The target is a PIN-family toxin component of a toxin-antitoxin system from Pseudomonadota.

Target sequence: MRIVVDTNVFVSAALKDKSLPSIALHLTTQRAVLLKSVATEKQLLEVIARPYLASLIAAATSDWFKQLMAKAELVSITEKIAACRDTTDDKFLELAVNGHADFILTGDADLLVLNPFRGIPIVAPATFVQGASR

Starting nanobody, numbered sequentially along the chain: QVQLVESGGGSVQPGESLRLSCQASGRLSDIEALAWYRQAPGKQRELVARIYGDFLMRYGDSAWGRFTISRDNTRNTVYLQMTSLNVEDTAVYYCNGDRNFFPSPGSEDGYWGRGTQVTVSS

Predicted starting complex, target first:
Amino acid sequence: MRIVVDTNVFVSAALKDKSLPSIALHLTTQRAVLLKSVATEKQLLEVIARPYLASLIAAATSDWFKQLMAKAELVSITEKIAACRDTTDDKFLELAVNGHADFILTGDADLLVLNPFRGIPIVAPATFVQGASR
Amino acid sequence: QVQLVESGGGSVQPGESLRLSCQASGRLSDIEALAWYRQAPGKQRELVARIYGDFLMRYGDSAWGRFTISRDNTRNTVYLQMTSLNVEDTAVYYCNGDRNFFPSPGSEDGYWGRGTQVTVSS
């Protein structure tokens, strides 16, 4: 199983331990292949390094995210996607399509409204945690 | 031990619909991931659709928008509803099941049916 995780799921997980985003992130990253692109890895690392967020995120959590990015499968983006209302979110669809993802994990309504995207389900953390049985 | 048996294959004309069924001999509720694959002559087997648990459905590019996967645990059956069929849909269709919600790549540890033929011709 190959997954794409929206940056906001990482941020939400980092800010509240044992939240639905945190549970969903642990379930997926322990059991599936996390996908990344140059653009999505860059965004995550820049966001968690912002001074406000860096002061709120535990050092162990930041190290964990860096380890996840180091182990993630890098996908080359050959097909560009322009589908989101906020074009900055197109990178997650590009990653999913070019990487043959099985689903996209996001709480972002602008992504969720596109579910399913070209046969790829887009699912919220709450929905995923409720449905997963392993 | 779970045995999977496909049915509902046959010959149809382009534009018609067909519903495939896959009956499990064991408890279907013990199978976390269920899929339909197909193999046309001279081609590699490809994913048509997969359902993880009872809520997360993934479709292959050829099936997206036309086909629907569903499962009924009370009848121990998984379905593939196919609409707007064309000649490129001619293949043997295989049912696949895995006890893991996160199946191994290539489905080595999964259960496979023997297949059912679907033929679309004018």

All structures and binding effects here are computed by a model rather than measured.

Does the pair N100G and F101Y, in the binder's CDR3, reduce binding to the target? Yes, the prediction falls far below the starting design, our reference. N100 has no stable contact, while F101 rests against the target's M1, F128 and A132. The variant cannot be placed with confidence. A hydroxyl may suit that greasy patch poorly, or glycine may loosen the loop; this step cannot separate the two.

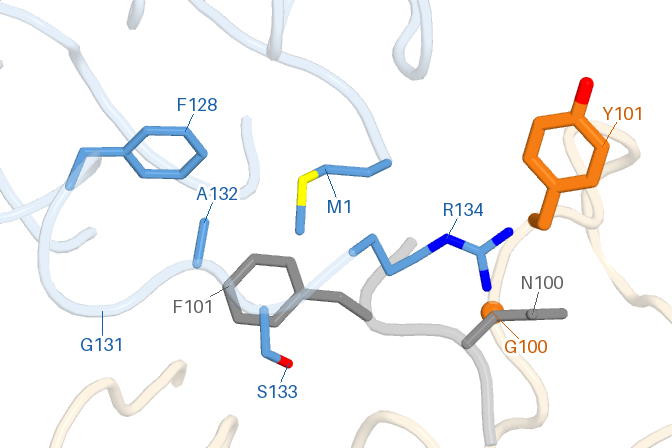
F101Y and N100G, laid onto the earlier pose near the target's M1, F128 and A132, with old side chains gray, new ones orange and target residues blue. Only one of the repeated predictions is pictured each time, with dashes for its possible hydrogen bonds; some don't hold up in repeat predictions, and the text doesn't count them.

Is it correct to say that F55V with Y59Q, both in CDR2, outperforms the reference? No, it is predicted to underperform badly. F55 lies against the target's T127, F128 and G131, and Y59 touches the target's G119 and shares a backbone hydrogen bond with it. With both rings gone, no reliable pose emerges. Valine may be too short to cover the patch, though glutamine could be just as responsible.

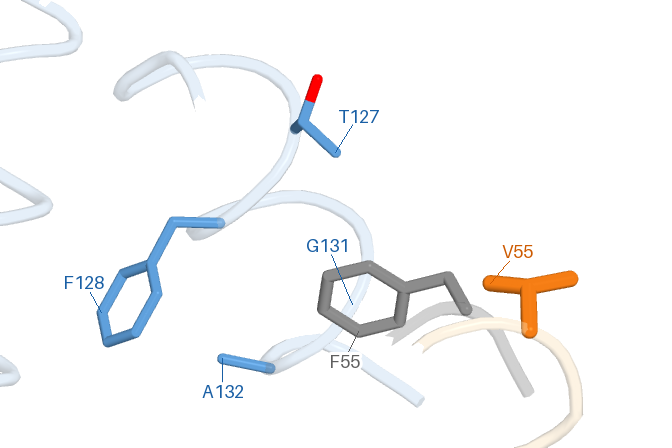
F55V beside the target's T127, F128, G131 and A132.

Suppose Y52F in CDR2 and N100D in CDR3 were introduced. What would happen to binding? The model expects it to improve. F52 gives up tyrosine's hydrogen bond to the target's D102, but packs against that residue and still meets the target's M1. D100 forms a salt bridge with the target's R31, where asparagine had no lasting partner. The charge pair is a plausible source of the gain, although neither change is tested alone. Both are carried into the new reference.

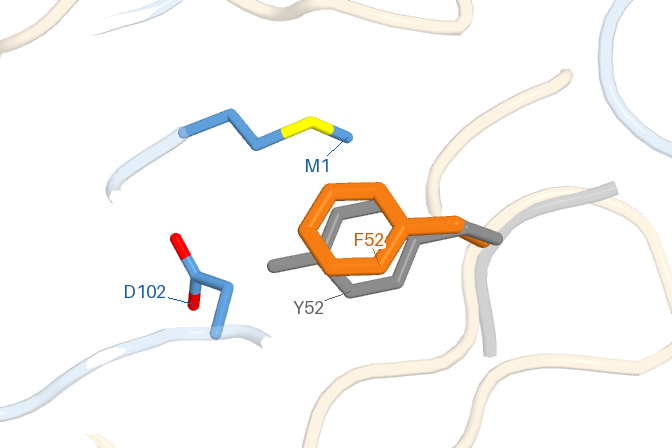
Y52F beside the target's M1 and D102.

Would F55W be considered an affinity-maturing change? Yes, predicted affinity rises. Tryptophan keeps the contacts with the target's F128 and G131, trades T127 for V123, and hydrogen-bonds to the backbone of G131. Its larger ring carries an NH donor that phenylalanine lacks, which likely suits a nonpolar surface with an accessible backbone carbonyl. Elsewhere, the binder's D61 gains a salt bridge with the target's R118, and the binder's F101 leaves the target's A132. W55 joins the reference.

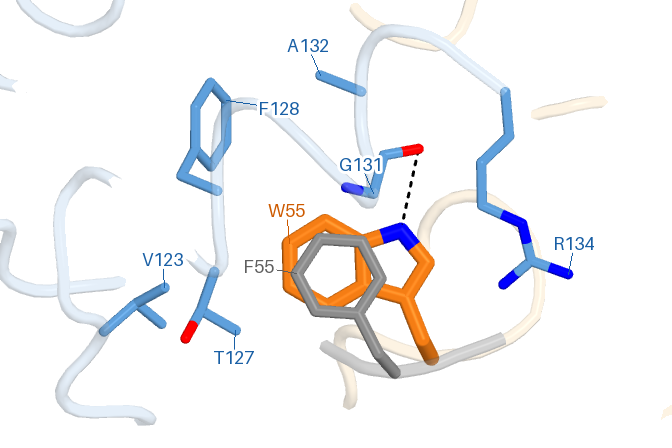
F55W among the target's V123, T127, F128 and G131.

Is binding enhanced by M57Y in CDR2 together with D109A in CDR3? Yes, it is enhanced in the prediction. Position 57 only grazes the target's G119 and P121 before and after, and position 109 has no persistent contact either way. The binder's F101 regains the target's A132, while the binder's R58 loses its salt bridge with the target's D102. These contacts do not explain the gain. Both changes go forward into the reference.

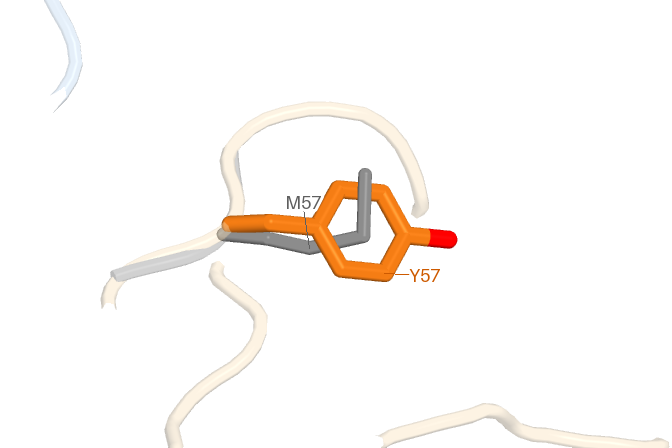
M57Y, with no target residue close enough to be drawn.

Does F102Y, in the binder's CDR3, reduce binding? Yes, predicted binding drops. Either ring sits against the target's M1, R31 and F128. The binder's R58 recovers its salt bridge, and its F101 slips off the target's A132. With the ring's partners unchanged, one possible cost is placing a hydroxyl in largely nonpolar surroundings without a hydrogen bond to repay it. F102 stays.

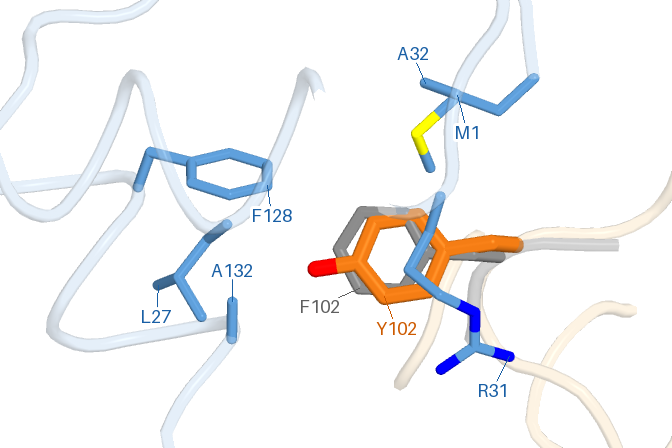
F102Y near the target's M1, R31 and F128.

Is it correct to say that I31L in CDR1 with P103A in CDR3 outperforms the reference? No, computed performance is on par. The binder's position 31 stays clear of the target. Its P103 shares a backbone hydrogen bond with the target's M1, and alanine preserves it, so the proline ring appears dispensable. The binder's R58 and F101 shift just as in the previous step, which suggests those shifts do not decide the outcome. The reference is unchanged.

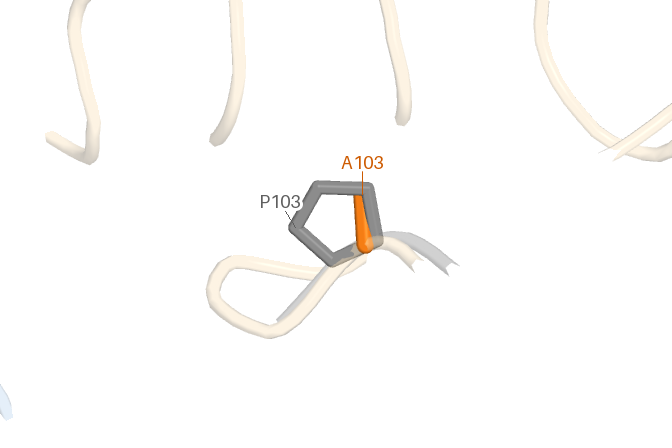
P103A, with no target residue near enough to be shown.

Suppose Y59K and D100E were introduced. What would happen to binding? It is predicted to weaken sharply. In the reference, Y59 makes its backbone bond with the target's G119 and D100 pairs with the target's R31; the variant has no dependable pose. Lysine could in principle keep the backbone bond and glutamate the charge pair, so side-chain shape or reach may matter too. We cannot tell which change does the harm, and neither is kept.

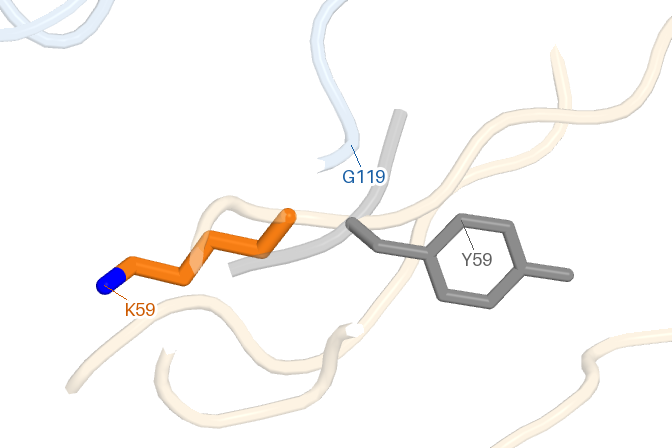
Y59K, laid onto the earlier pose beside the target's G119.

Would Y57I with F102Y count as affinity-maturing? No, the pair severely erodes predicted affinity. I57 brushes the target's G119 and P121 just as tyrosine does. Y102 holds the target's M1 and R31 but loses F128. The fall is greater than with F102Y alone, so Y57 seems to contribute despite its faint contact, perhaps by supporting the shape of CDR2. The reference keeps both of its rings.

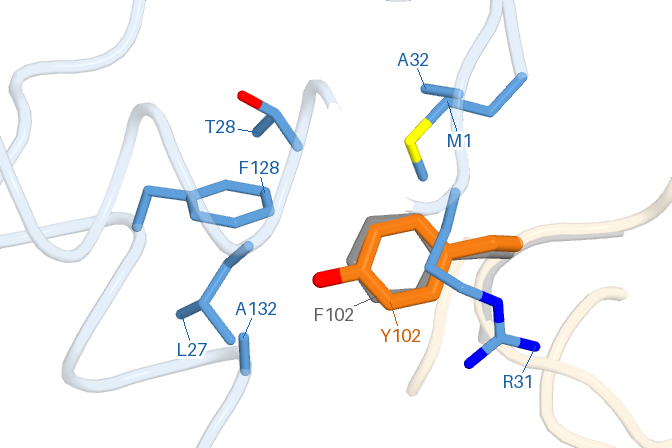
F102Y with the target's M1, R31, A32 and F128 around it.

Is binding enhanced by D54R, in CDR2? No, the model finds it greatly diminished. D54 forms a salt bridge with the target's R134, whereas arginine finds no stable partner. The binder's F101 also loses the target's F128, while its F102 picks up A132. Reversing the charge removes an attraction and brings like charges near each other, the likely reason for the drop. D54 remains.

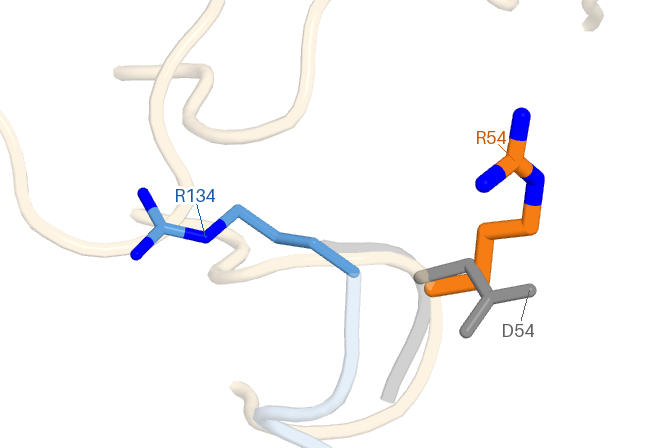
D54R near the target's R134.

Does F102H reduce binding? Yes, by a wide margin in the prediction. Phenylalanine packs against the target's M1, R31 and F128, but histidine only skims the first two. The binder's W55 loses the target's V123, its D100 loses the bridge to R31, and its F101 trades F128 for R31. Taken with F102Y, this suggests that the site prefers a wholly nonpolar ring, which may also hold neighbouring contacts in place. The change is dropped.

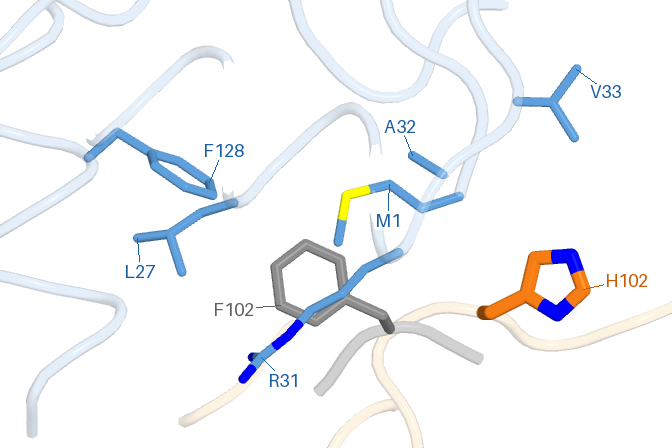
F102H near the target's M1, R31 and F128.

Is it correct to say that P103A with G110A, both in CDR3, outperforms the reference? No, the two are predicted to bind about equally. This time A103 makes only glancing contact with the target's M1, and the binder's F102 supplies the backbone hydrogen bond instead. Position 110 has no regular contact as either residue. The loop seems able to hold M1 in more than one way. The reference stands.

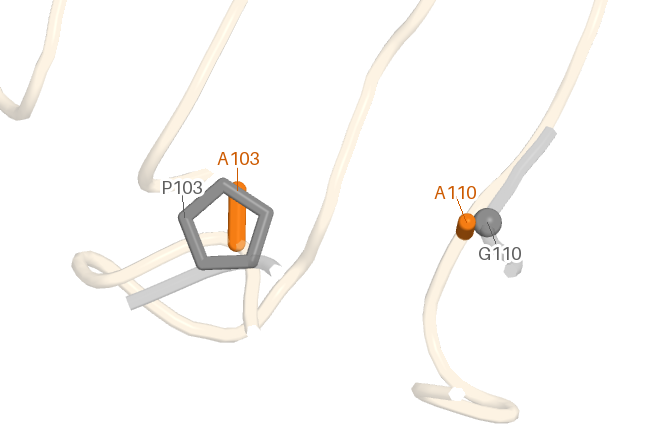
P103A and G110A, with no target residue within drawing range.

Suppose Y59W and F101M were introduced. What would happen to binding? The model expects it to become much weaker. W59 keeps the backbone bond to the target's G119 and adds packing against P116 and G119. M101 gives up phenylalanine's hold on the target's M1 and F128, and merely brushes G131 and A132. The binder's W55 also loses the target's V123, and its D61 loses R118. A flexible methionine may be a poor substitute for a flat ring, but tryptophan could share the blame. Neither is retained.

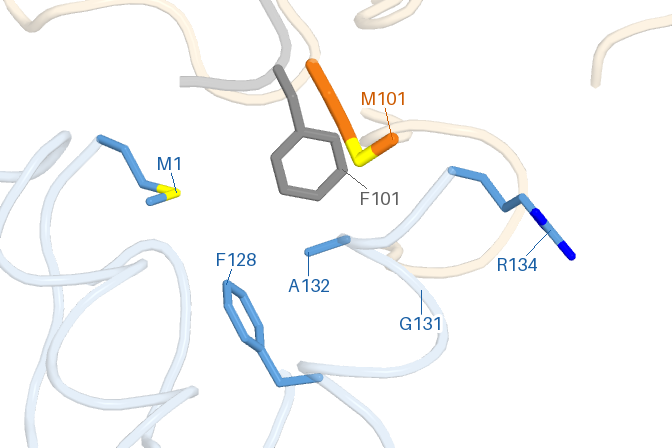
F101M near the target's M1, F128, G131 and A132.

Would Y59F with F102Y mature affinity? No, computed affinity falls steeply. F59 keeps the backbone bond with the target's G119. Y102 leaves the target's R31, packs against its M1, F103, F128, G131 and A132, and hydrogen-bonds to the backbone of F128. Meanwhile the binder's W55 loses the target's V123 and F128, so the new contacts appear to come at tryptophan's expense. Since F102Y alone costs less, the hydroxyl of Y59 may matter, although its contacts do not show how. The reference holds.

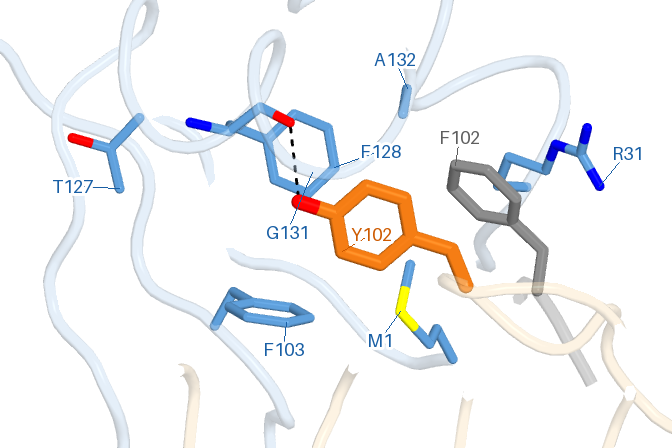
F102Y among the target's M1, F103, F128, G131 and A132.

Is binding enhanced by F52S with Y59W? No, predicted binding is heavily diminished. In the reference, F52 covers the target's M1 and D102 while Y59 bonds to the backbone of G119; the variant's position is too uncertain to read contacts from. Serine probably leaves a gap where the ring was, but W59 appears only in poorly performing pairs, so it cannot be cleared. Both are set aside.

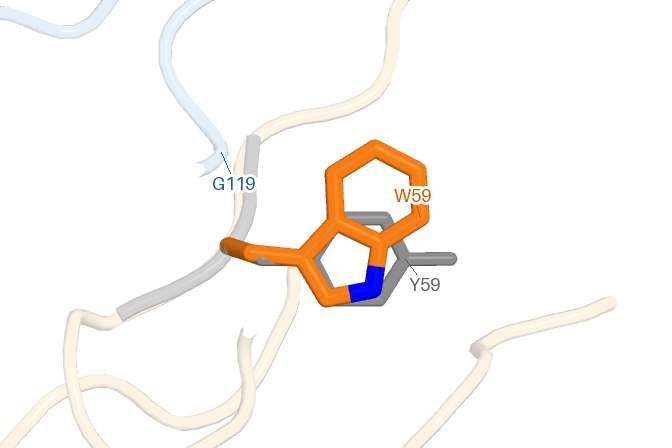
Y59W, laid onto the earlier pose next to the target's G119.

Does P105D, in CDR3, reduce binding? No, predicted binding holds about level. Proline rests on the target's V33. Aspartate instead hydrogen-bonds to the backbone of the target's M1 and forms a salt bridge with its R2. The polar gains may simply offset the lost packing and the cost of shedding water, so a new salt bridge need not bring an improvement. P105 stays.

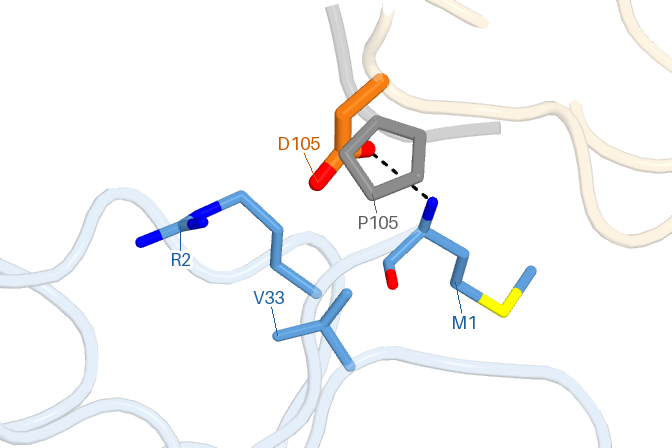
P105D beside the target's M1, R2 and V33.

The best design overall carries Y52F, F55W, M57Y, N100D and D109A. It is predicted to bind far better than the starting nanobody, with a confidently modelled interface.

Final sequence: QVQLVESGGGSVQPGESLRLSCQASGRLSDIEALAWYRQAPGKQRELVARIFGDWLYRYGDSAWGRFTISRDNTRNTVYLQMTSLNVEDTAVYYCNGDRDFFPSPGSEAGYWGRGTQVTVSS

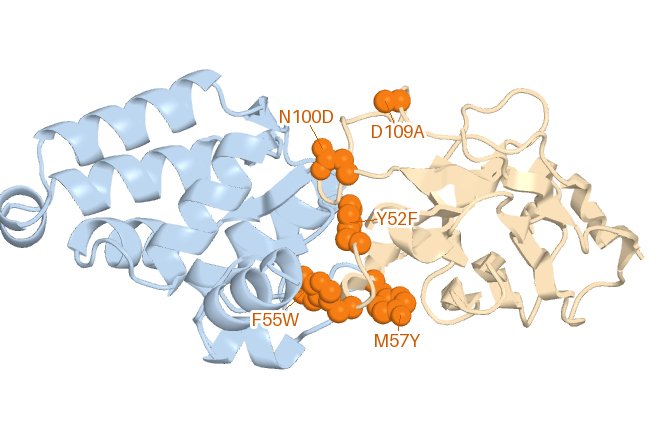
The whole final complex, with the target pale blue, the binder pale orange and the side chains that differ from the start shown as orange spheres.

What, then, does this target want from a binder? The predictions favor aromatic cover from CDR2 and CDR3 over the patch around the target's M1, V123 and F128: tryptophan at binder position 55, where it can also bond to the backbone of the target's G131, and phenylalanine at 102. Phenylalanine at 52 and 101 and tyrosine at 57 and 59 are also favored, though that evidence comes from paired changes. The binder's L56, R58 and framework W64 extend the modelled contact over the target's F103, P121 and P116 to G119.

Around these rings, the predictions favor complementary charges: the binder's D54, D61 and D100 face the target's R134, R118 and R31, and its R50 meets the target's D102. Of these, only D54 is tested alone. Binder positions 31, 103, 105 and 110 tolerate the changes tried without gaining from them. For predicted binding, avoid a positive charge at 54 and a more polar ring at 102, and be wary of replacing the interface aromatics with smaller or more flexible side chains.